# Tuning a minibinder against a DUF1493 family protein

The target is a DUF1493 family protein from unclassified Ruegeria.

Target sequence: MSDSQDFEKLISLISDLVGVDPSKLHEGSSLFHDFGVAGDDGAEVLQAIANEFEIDIGDVDGARYFGSEAPYNPFYHLQCFLQGKRLDHDIVRLEISDLVKTVKTRKWCEPGS

Starting binder sequence: SERTQEQIKLILMRRMKRLLRERLREEYRRRRRRIPKEELEKIVDKKAEKVMESLEKLKEKIRKDDDLTEEEMKEIMKRALKKALN

In silico complex, binder last:
Amino acid sequence: MSDSQDFEKLISLISDLVGVDPSKLHEGSSLFHDFGVAGDDGAEVLQAIANEFEIDIGDVDGARYFGSEAPYNPFYHLQCFLQGKRLDHDIVRLEISDLVKTVKTRKWCEPGS
Amino acid sequence: SERTQEQIKLILMRRMKRLLRERLREEYRRRRRRIPKEELEKIVDKKAEKVMESLEKLKEKIRKDDDLTEEEMKEIMKRALKKALN
Repeated sequence: MSDSQDFEKLISLISDLVGVDPSKLHEGSSLFHDFGVAGDDGAEVLQAIANEFEIDIGDVDGARYFGSEAPYNPFYHLQCFLQGKRLDHDIVRLEISDLVKTVKTRKWCEPGS
Repeated sequence: SERTQEQIKLILMRRMKRLLRERLREEYRRRRRRIPKEELEKIVDKKAEKVMESLEKLKEKIRKDDDLTEEEMKEIMKRALKKALN
């Protein structure tokens, strides 16, 4: 019951923050890789989850999972798209199942741990 | 690679929707009109698709051998948004 309520609450929160229908959010989904949640948007999602479930994520480097925002180049992703460039970082896949695990334990769980 | 470009496309789509939503909200506010949230999102979705279609076509023509300048990218974005909001 509590785990089921946590999952529903997590999906609802992600759906609201990301703007994606809950029916499209699966445990195997990645916010970055499947829905394009990048940079500060990803950091905001993590912080919202942390706040909602009272999880300490102070040491988590969001750029690993969402990339960094490029404040000196506000057109970074546009440039990459138009000119066929790669992103600067390798982005580690963070799935909803990884977030479920973090919520269940109330402690940040690295993907694949 | 093709997967990297698809990921960038997803990121751009989200950003275009945010910019369009802000522009449309400002426009409705300026004209002292209200719009239901669901209706706004339908318009945003349609216009974002138009922006991405324009950018896809431009991608085929744009130079690849040196970086676009910030001014060139600003103008590209401005033109695509303007066309979609028309």

All structures and binding outcomes described here are computed rather than measured.

## Trial 1

Q: Is the binder expected to keep, gain or lose binding with Gln5→Glu and Ile8→Val?

A: Likely to keep it, so the starting design remains the parent sequence, on which substitutions are made. In helix 1, Glu5 gives up hydrogen bonds to the backbone of target Cys80 and Lys85. Val8 no longer reaches target His77 but still meets Cys80, Phe81 and Leu87. New contacts from binder Gln7 may compensate.

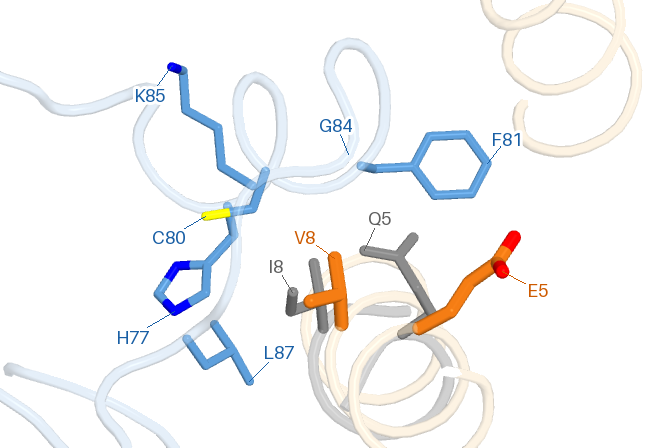
Ile8→Val and Gln5→Glu, with old side chains in gray and new ones in orange, near target His77, Cys80, Phe81, Lys85 and Leu87 in blue. Each close-up shows one of several predicted models, with close polar atoms joined by dashes; only those that persist from model to model count as bonds in the text.

## Trial 2

Q: What is the predicted effect of Glu56→Phe and Lys59→Tyr on binding?

A: Negative, and both are discarded. These helix 2 positions still touch target Phe81, and Tyr59 retains target Leu82, so the rings find no new partners. Meanwhile, binder Gln5, Lys9 and Arg63 each lose a contact, perhaps because the extra bulk shifts the fit.

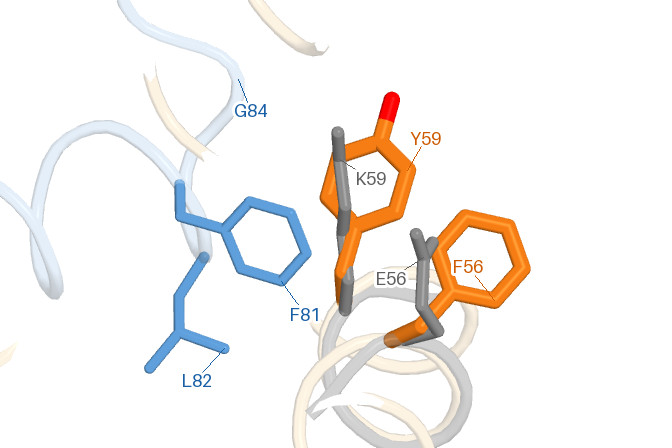
Lys59→Tyr and Glu56→Phe beside target Phe81, Leu82 and Gly84.

## Trial 3

Q: With Arg15→Lys and Asp67→Glu, is the binder predicted to become less sticky toward the target?

A: No, about equally sticky in the model, and the parent sequence stays. Lys15 in helix 1 rests against target His77, which the arginine only grazes. In the loop, Glu67 preserves the negative charge and the salt bridge to target Lys85, but drops a hydrogen bond to target Gln79.

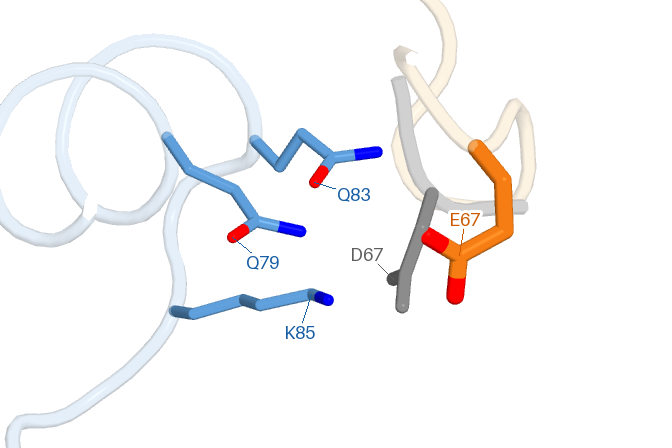
Asp67→Glu with target Gln79, Gln83 and Lys85.

## Trial 4

Q: Do Asp67→Gly and Leu68→Ile leave predicted binding better or worse than that of the parent sequence?

A: Neither; it looks about equal, and the pair is not kept. Glycine forfeits both polar links to target Gln79 and Lys85. Ile68 still lies against target Leu82 and Gln83, though without the backbone hydrogen bond to the latter. These polar loop contacts therefore seem to contribute little.

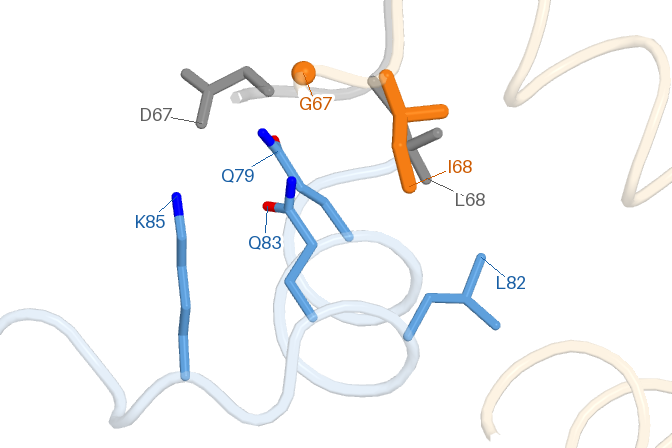
Leu68→Ile and Asp67→Gly near target Gln79, Leu82, Gln83 and Lys85.

## Trial 5

Q: Are Leu55→Tyr and Leu68→Tyr expected to give the target a stronger partner?

A: No, a partner predicted to be equivalent, so nothing carries forward. Tyr55 in helix 2 covers target Leu78 and Phe81 as leucine does, while Tyr68 largely lets go of target Leu82 and Gln83. A new hydrogen bond from binder Arg15 to the backbone of target Ala38 may offset the looser loop.

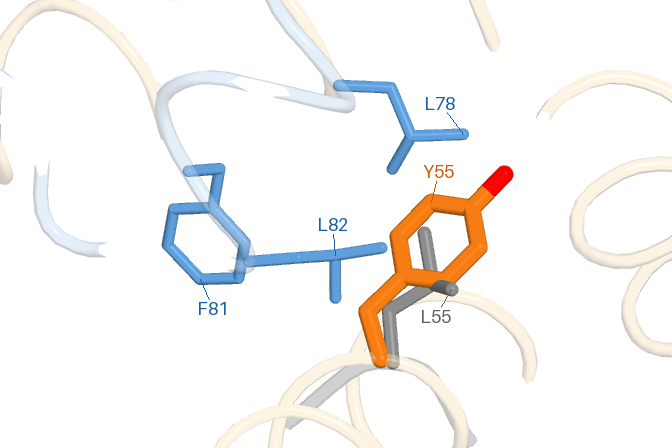
Leu55→Tyr beside target Leu78, Phe81 and Leu82.

## Trial 6

Q: Should we expect the variant with Ile11→Tyr and Glu56→Lys to keep, gain or lose binding?

A: Likely to lose a great deal, and it is dropped. Ile11 in helix 1 nestles among target Phe32, Gly36, Ala38 and His77, whereas tyrosine holds only the last two. The site may not suit a long, flat ring. However, Lys56 also slips away from target Phe81, so either substitution could be responsible.

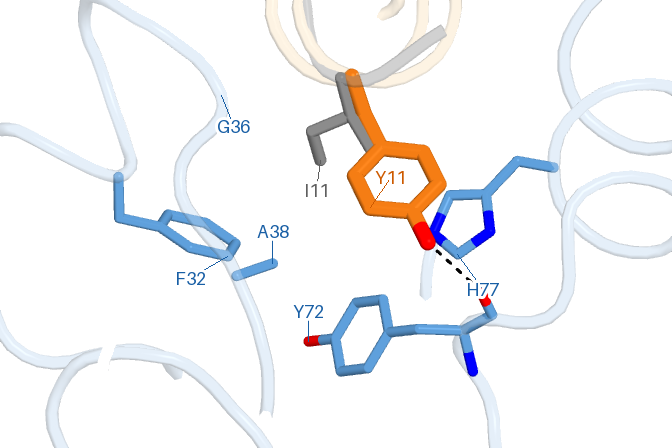
Ile11→Tyr among target Phe32, Gly36, Ala38, Tyr72 and His77.

## Trial 7

Q: What is the computed effect of Gln7→Leu and Ile11→Tyr on binding, in brief?

A: Strongly negative, so the parent sequence stands. Leu7 engages target Phe32, His33 and Gly36, where glutamine only brushes the first two. Tyr11 again loses target Phe32 and Gly36. Two large setbacks sharing this tyrosine point to it as the cause, although it is never tested alone.

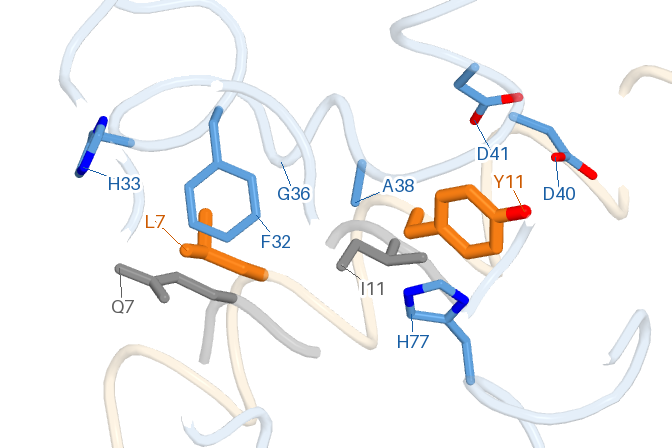
Ile11→Tyr and Gln7→Leu with target Phe32, His33, Gly36, Ala38 and His77.

## Trial 8

Q: Do Ile11→Leu and Met73→Lys make the modelled binder less sticky?

A: Yes, it is predicted to be much less sticky, and neither is retained. Leu11 keeps all of isoleucine's partners and adds target Leu87, so its own contacts do not explain the loss. In helix 3, Lys73 abandons methionine's contacts with target Phe75 and Gln79. A charge is plausibly unwelcome on this largely nonpolar surface.

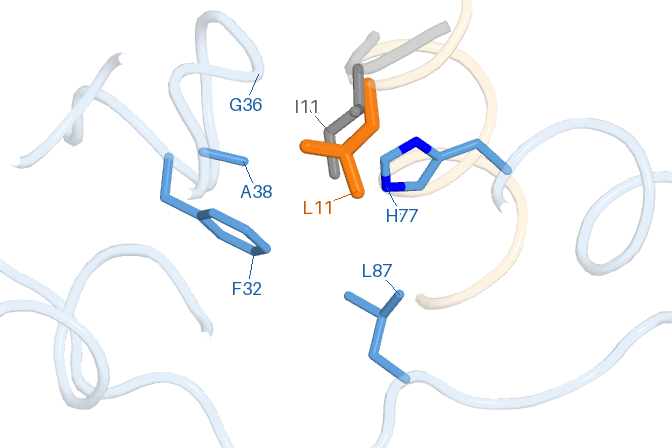
Ile11→Leu amid target Phe32, Gly36, Ala38, His77 and Leu87.

## Trial 9

Q: Do Leu10→Lys and Lys74→Arg give the target a stronger predicted partner than the parent sequence?

A: Yes, a stronger one by computation, and it becomes the parent sequence. Leu10 in helix 1 leans on the target's acidic Asp34; lysine, probably a better match for that polar spot, hydrogen bonds to the backbone of target His33. Arg74 in helix 3 simply maintains contact with target Phe75. Binder Gln7 also gains a hydrogen bond to the backbone of target Phe32, and binder Arg15 links to target Ala38 and Asp41, so the benefit may be spread along helix 1.

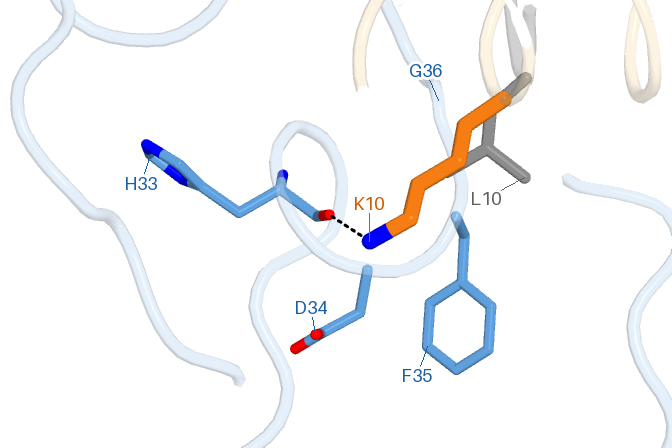
Leu10→Lys near target His33, Asp34, Phe35 and Gly36.

## Trial 10

Q: With Lys10→Val and Leu58→Met, is the binder expected to keep, gain or lose binding?

A: Likely to lose it in part, and the pair is set aside. Val10 touches target Phe35, but its side chain cannot replace the hydrogen bond to target His33. In helix 2, Met58 fails to maintain leucine's contact with target Leu82. Either loss could matter.

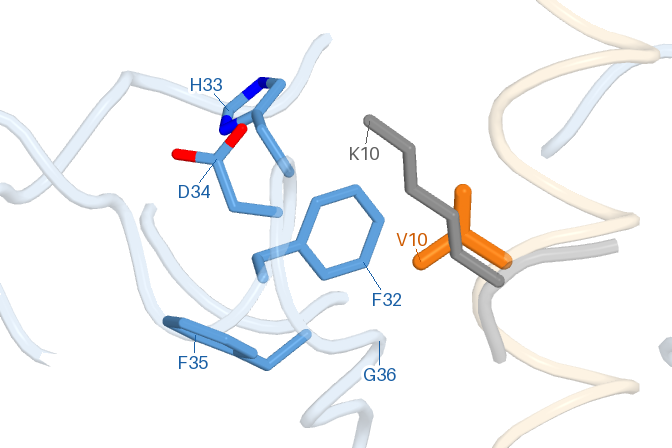
Lys10→Val alongside target residues Phe32 through Gly36.

## Trial 11

Q: Briefly, what effect are Lys10→Gly and Met73→Leu predicted to have on binding?

A: Strongly negative, leaving the parent sequence unchanged. Gly10 loses the bond to target His33, and the recently gained links from binder Gln7 and Arg15 vanish too. Leu73 keeps target Phe75 and Gln79 and adds Leu78. Glycine, which tends to destabilize helices, is the likelier culprit.

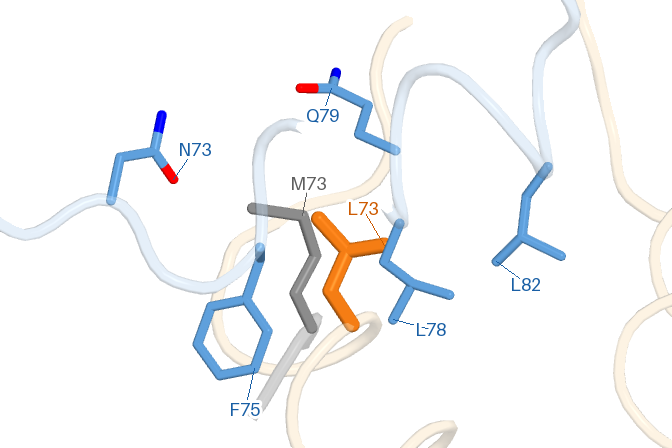
Met73→Leu with target Phe75, Leu78, Gln79 and Leu82.

## Trial 12

Q: Is the binder predicted to bind better or worse with Leu55→Val and Arg74→Asn?

A: Worse, so both are rejected. The shorter Val55 still meets target Phe81 but falls short of Leu78, while Asn74 stays against target Phe75. Binder loop residues Arg63, Lys64 and Asp67 also shed contacts. Since leucine and tyrosine at position 55 both span target Leu78 and Phe81, reach may be what counts there.

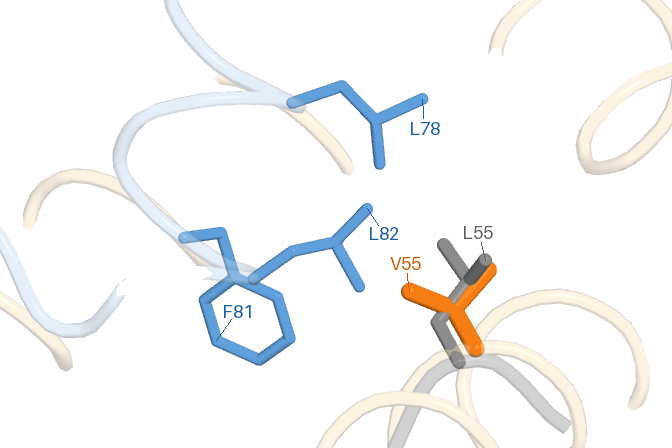
Leu55→Val beside target Leu78, Phe81 and Leu82.

## Trial 13

Q: Is the variant with Arg14→Phe and Leu58→Ala computed to be a stronger partner for the target?

A: Yes, a stronger predicted partner, and the new parent sequence. Arg14 in helix 1 touches target Val37 and forms a salt bridge with Asp41. Phenylalanine gives up that bridge but spreads across target Val18, Gly36, Val37 and Asp41, suggesting that this patch rewards nonpolar coverage. Ala58 scarcely reaches target Leu82, so that contact appears dispensable, which shifts suspicion in trial 10 toward binder Val10.

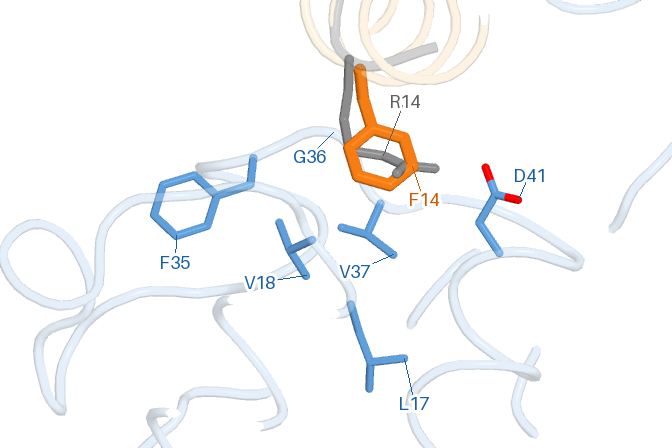
Arg14→Phe near target Val18, Gly36, Val37 and Asp41.

## Trial 14

Q: Is a binder carrying Phe14→Val and Met77→Val expected to keep, gain or lose binding?

A: Likely to lose binding, and it goes no further. Of the patch covered by phenylalanine, Val14 retains only target Gly36. In helix 3, Val77 merely skims target Leu78, on which methionine rests. Being nonpolar is apparently not enough when the side chains are too short.

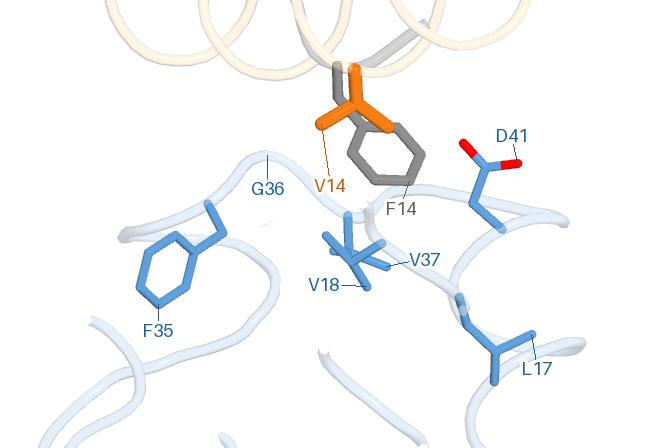
Phe14→Val with target Val18, Gly36, Val37 and Asp41.

## Trial 15

Q: What is the modelled effect of Thr4→Asp and Met73→Leu on binding?

A: Positive, and both join the parent sequence. Near the start of helix 1, Thr4 just rests against target Arg86; aspartate adds a salt bridge to it and a hydrogen bond to the backbone of target Leu87. Leu73 again adds target Leu78 to methionine's partners. Either may help, and leucine's presence here further implicates binder Gly10 in trial 11.

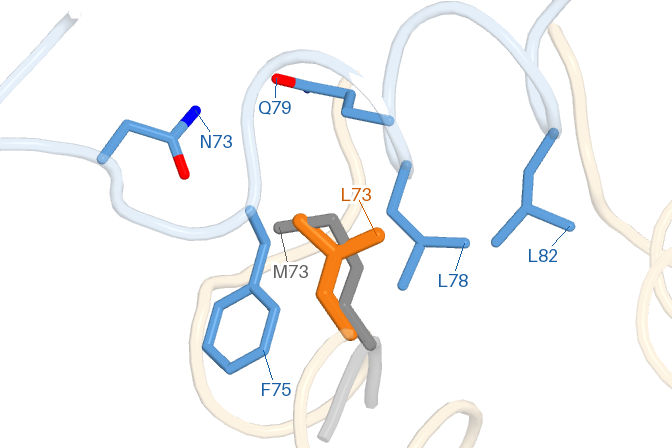
Met73→Leu among target Phe75, Leu78, Gln79 and Leu82.

## Trial 16

Q: Do Leu12→Phe and Glu56→Asn leave computed binding better or worse than that of the parent sequence?

A: Worse, and neither is adopted. Leu12 in helix 1 sits among target His77, Leu78 and Phe81, but the ring, possibly too bulky, keeps only Leu78. Asn56 hardly reaches target Phe81, and binder Gln5 and Leu55 lose it as well. The weakened hold around that residue may explain the result.

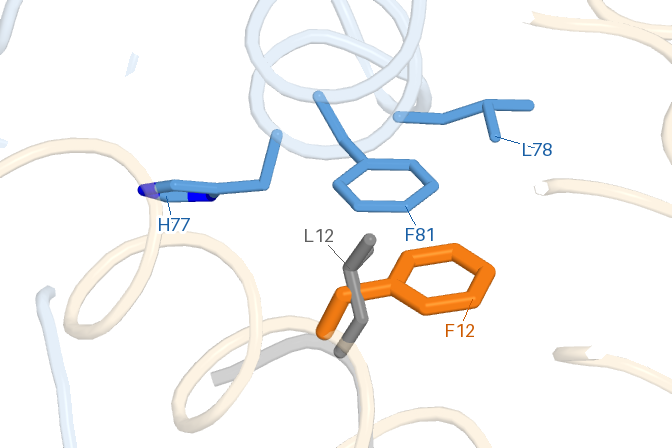
Leu12→Phe beside target His77, Leu78 and Phe81.

## Trial 17

Q: With Lys37→His and Leu73→Thr, is the binder expected to become less sticky?

A: Yes, far less sticky by prediction, so the parent sequence is retained. His37 in helix 2 loses lysine's salt bridge to target Asp16. The small, polar Thr73 leaves target Phe75, Leu78 and Gln79, and several binder loop contacts with target Gln83 disappear. Both substitutions remove interactions, so their costs cannot be separated.

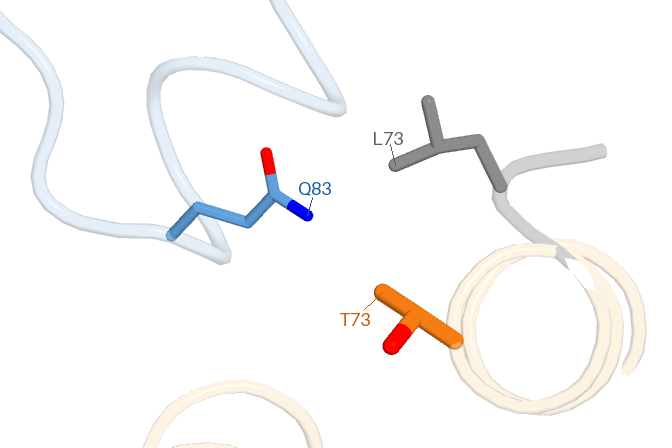
Leu73→Thr near target Gln83, with the old binder overlaid on the new pose.

## The final design and what the target favors

The best design comes from trial 15 and is predicted to bind far better than the start, with a confidently modelled interface. It carries Thr4→Asp, Leu10→Lys, Arg14→Phe, Leu58→Ala, Met73→Leu and Lys74→Arg.

Final binder sequence: SERDQEQIKKILMFRMKRLLRERLREEYRRRRRRIPKEELEKIVDKKAEKVMESLEKAKEKIRKDDDLTEEELREIMKRALKKALN

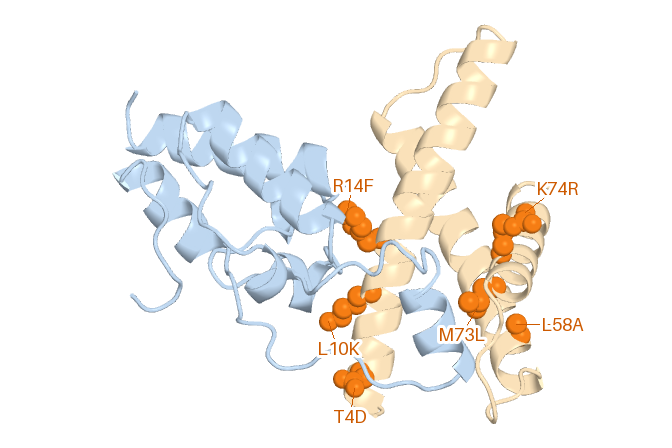
The whole final complex, with the target in pale blue, the binder in pale orange and side chains that differ from the start as orange spheres.

Because substitutions come in pairs, preferences at single positions are inferences. The predictions favor nonpolar side chains sized to their sites. On helix 1, binder Ile11 fits between target Phe32 and His77, binder Leu12 meets target Leu78 and Phe81, and binder Phe14 covers target Val18 and Val37. From the other helices, binder Leu55, Leu73 and Met77 converge on target Leu78 and its neighbors.

Around this core, the predictions favor polar side chains with specific partners: an acid at binder position 4 for target Arg86, lysine at 10 for the backbone of target His33, and probably a positive charge at 37 for target Asp16. Binder positions 58, 67 and 68 appear more forgiving.

The predictions argue against rings at binder positions 11 and 12 or at 56 and 59 together, glycine or valine at 10, short side chains at 14, 55 and 77, and charged or polar residues at 73.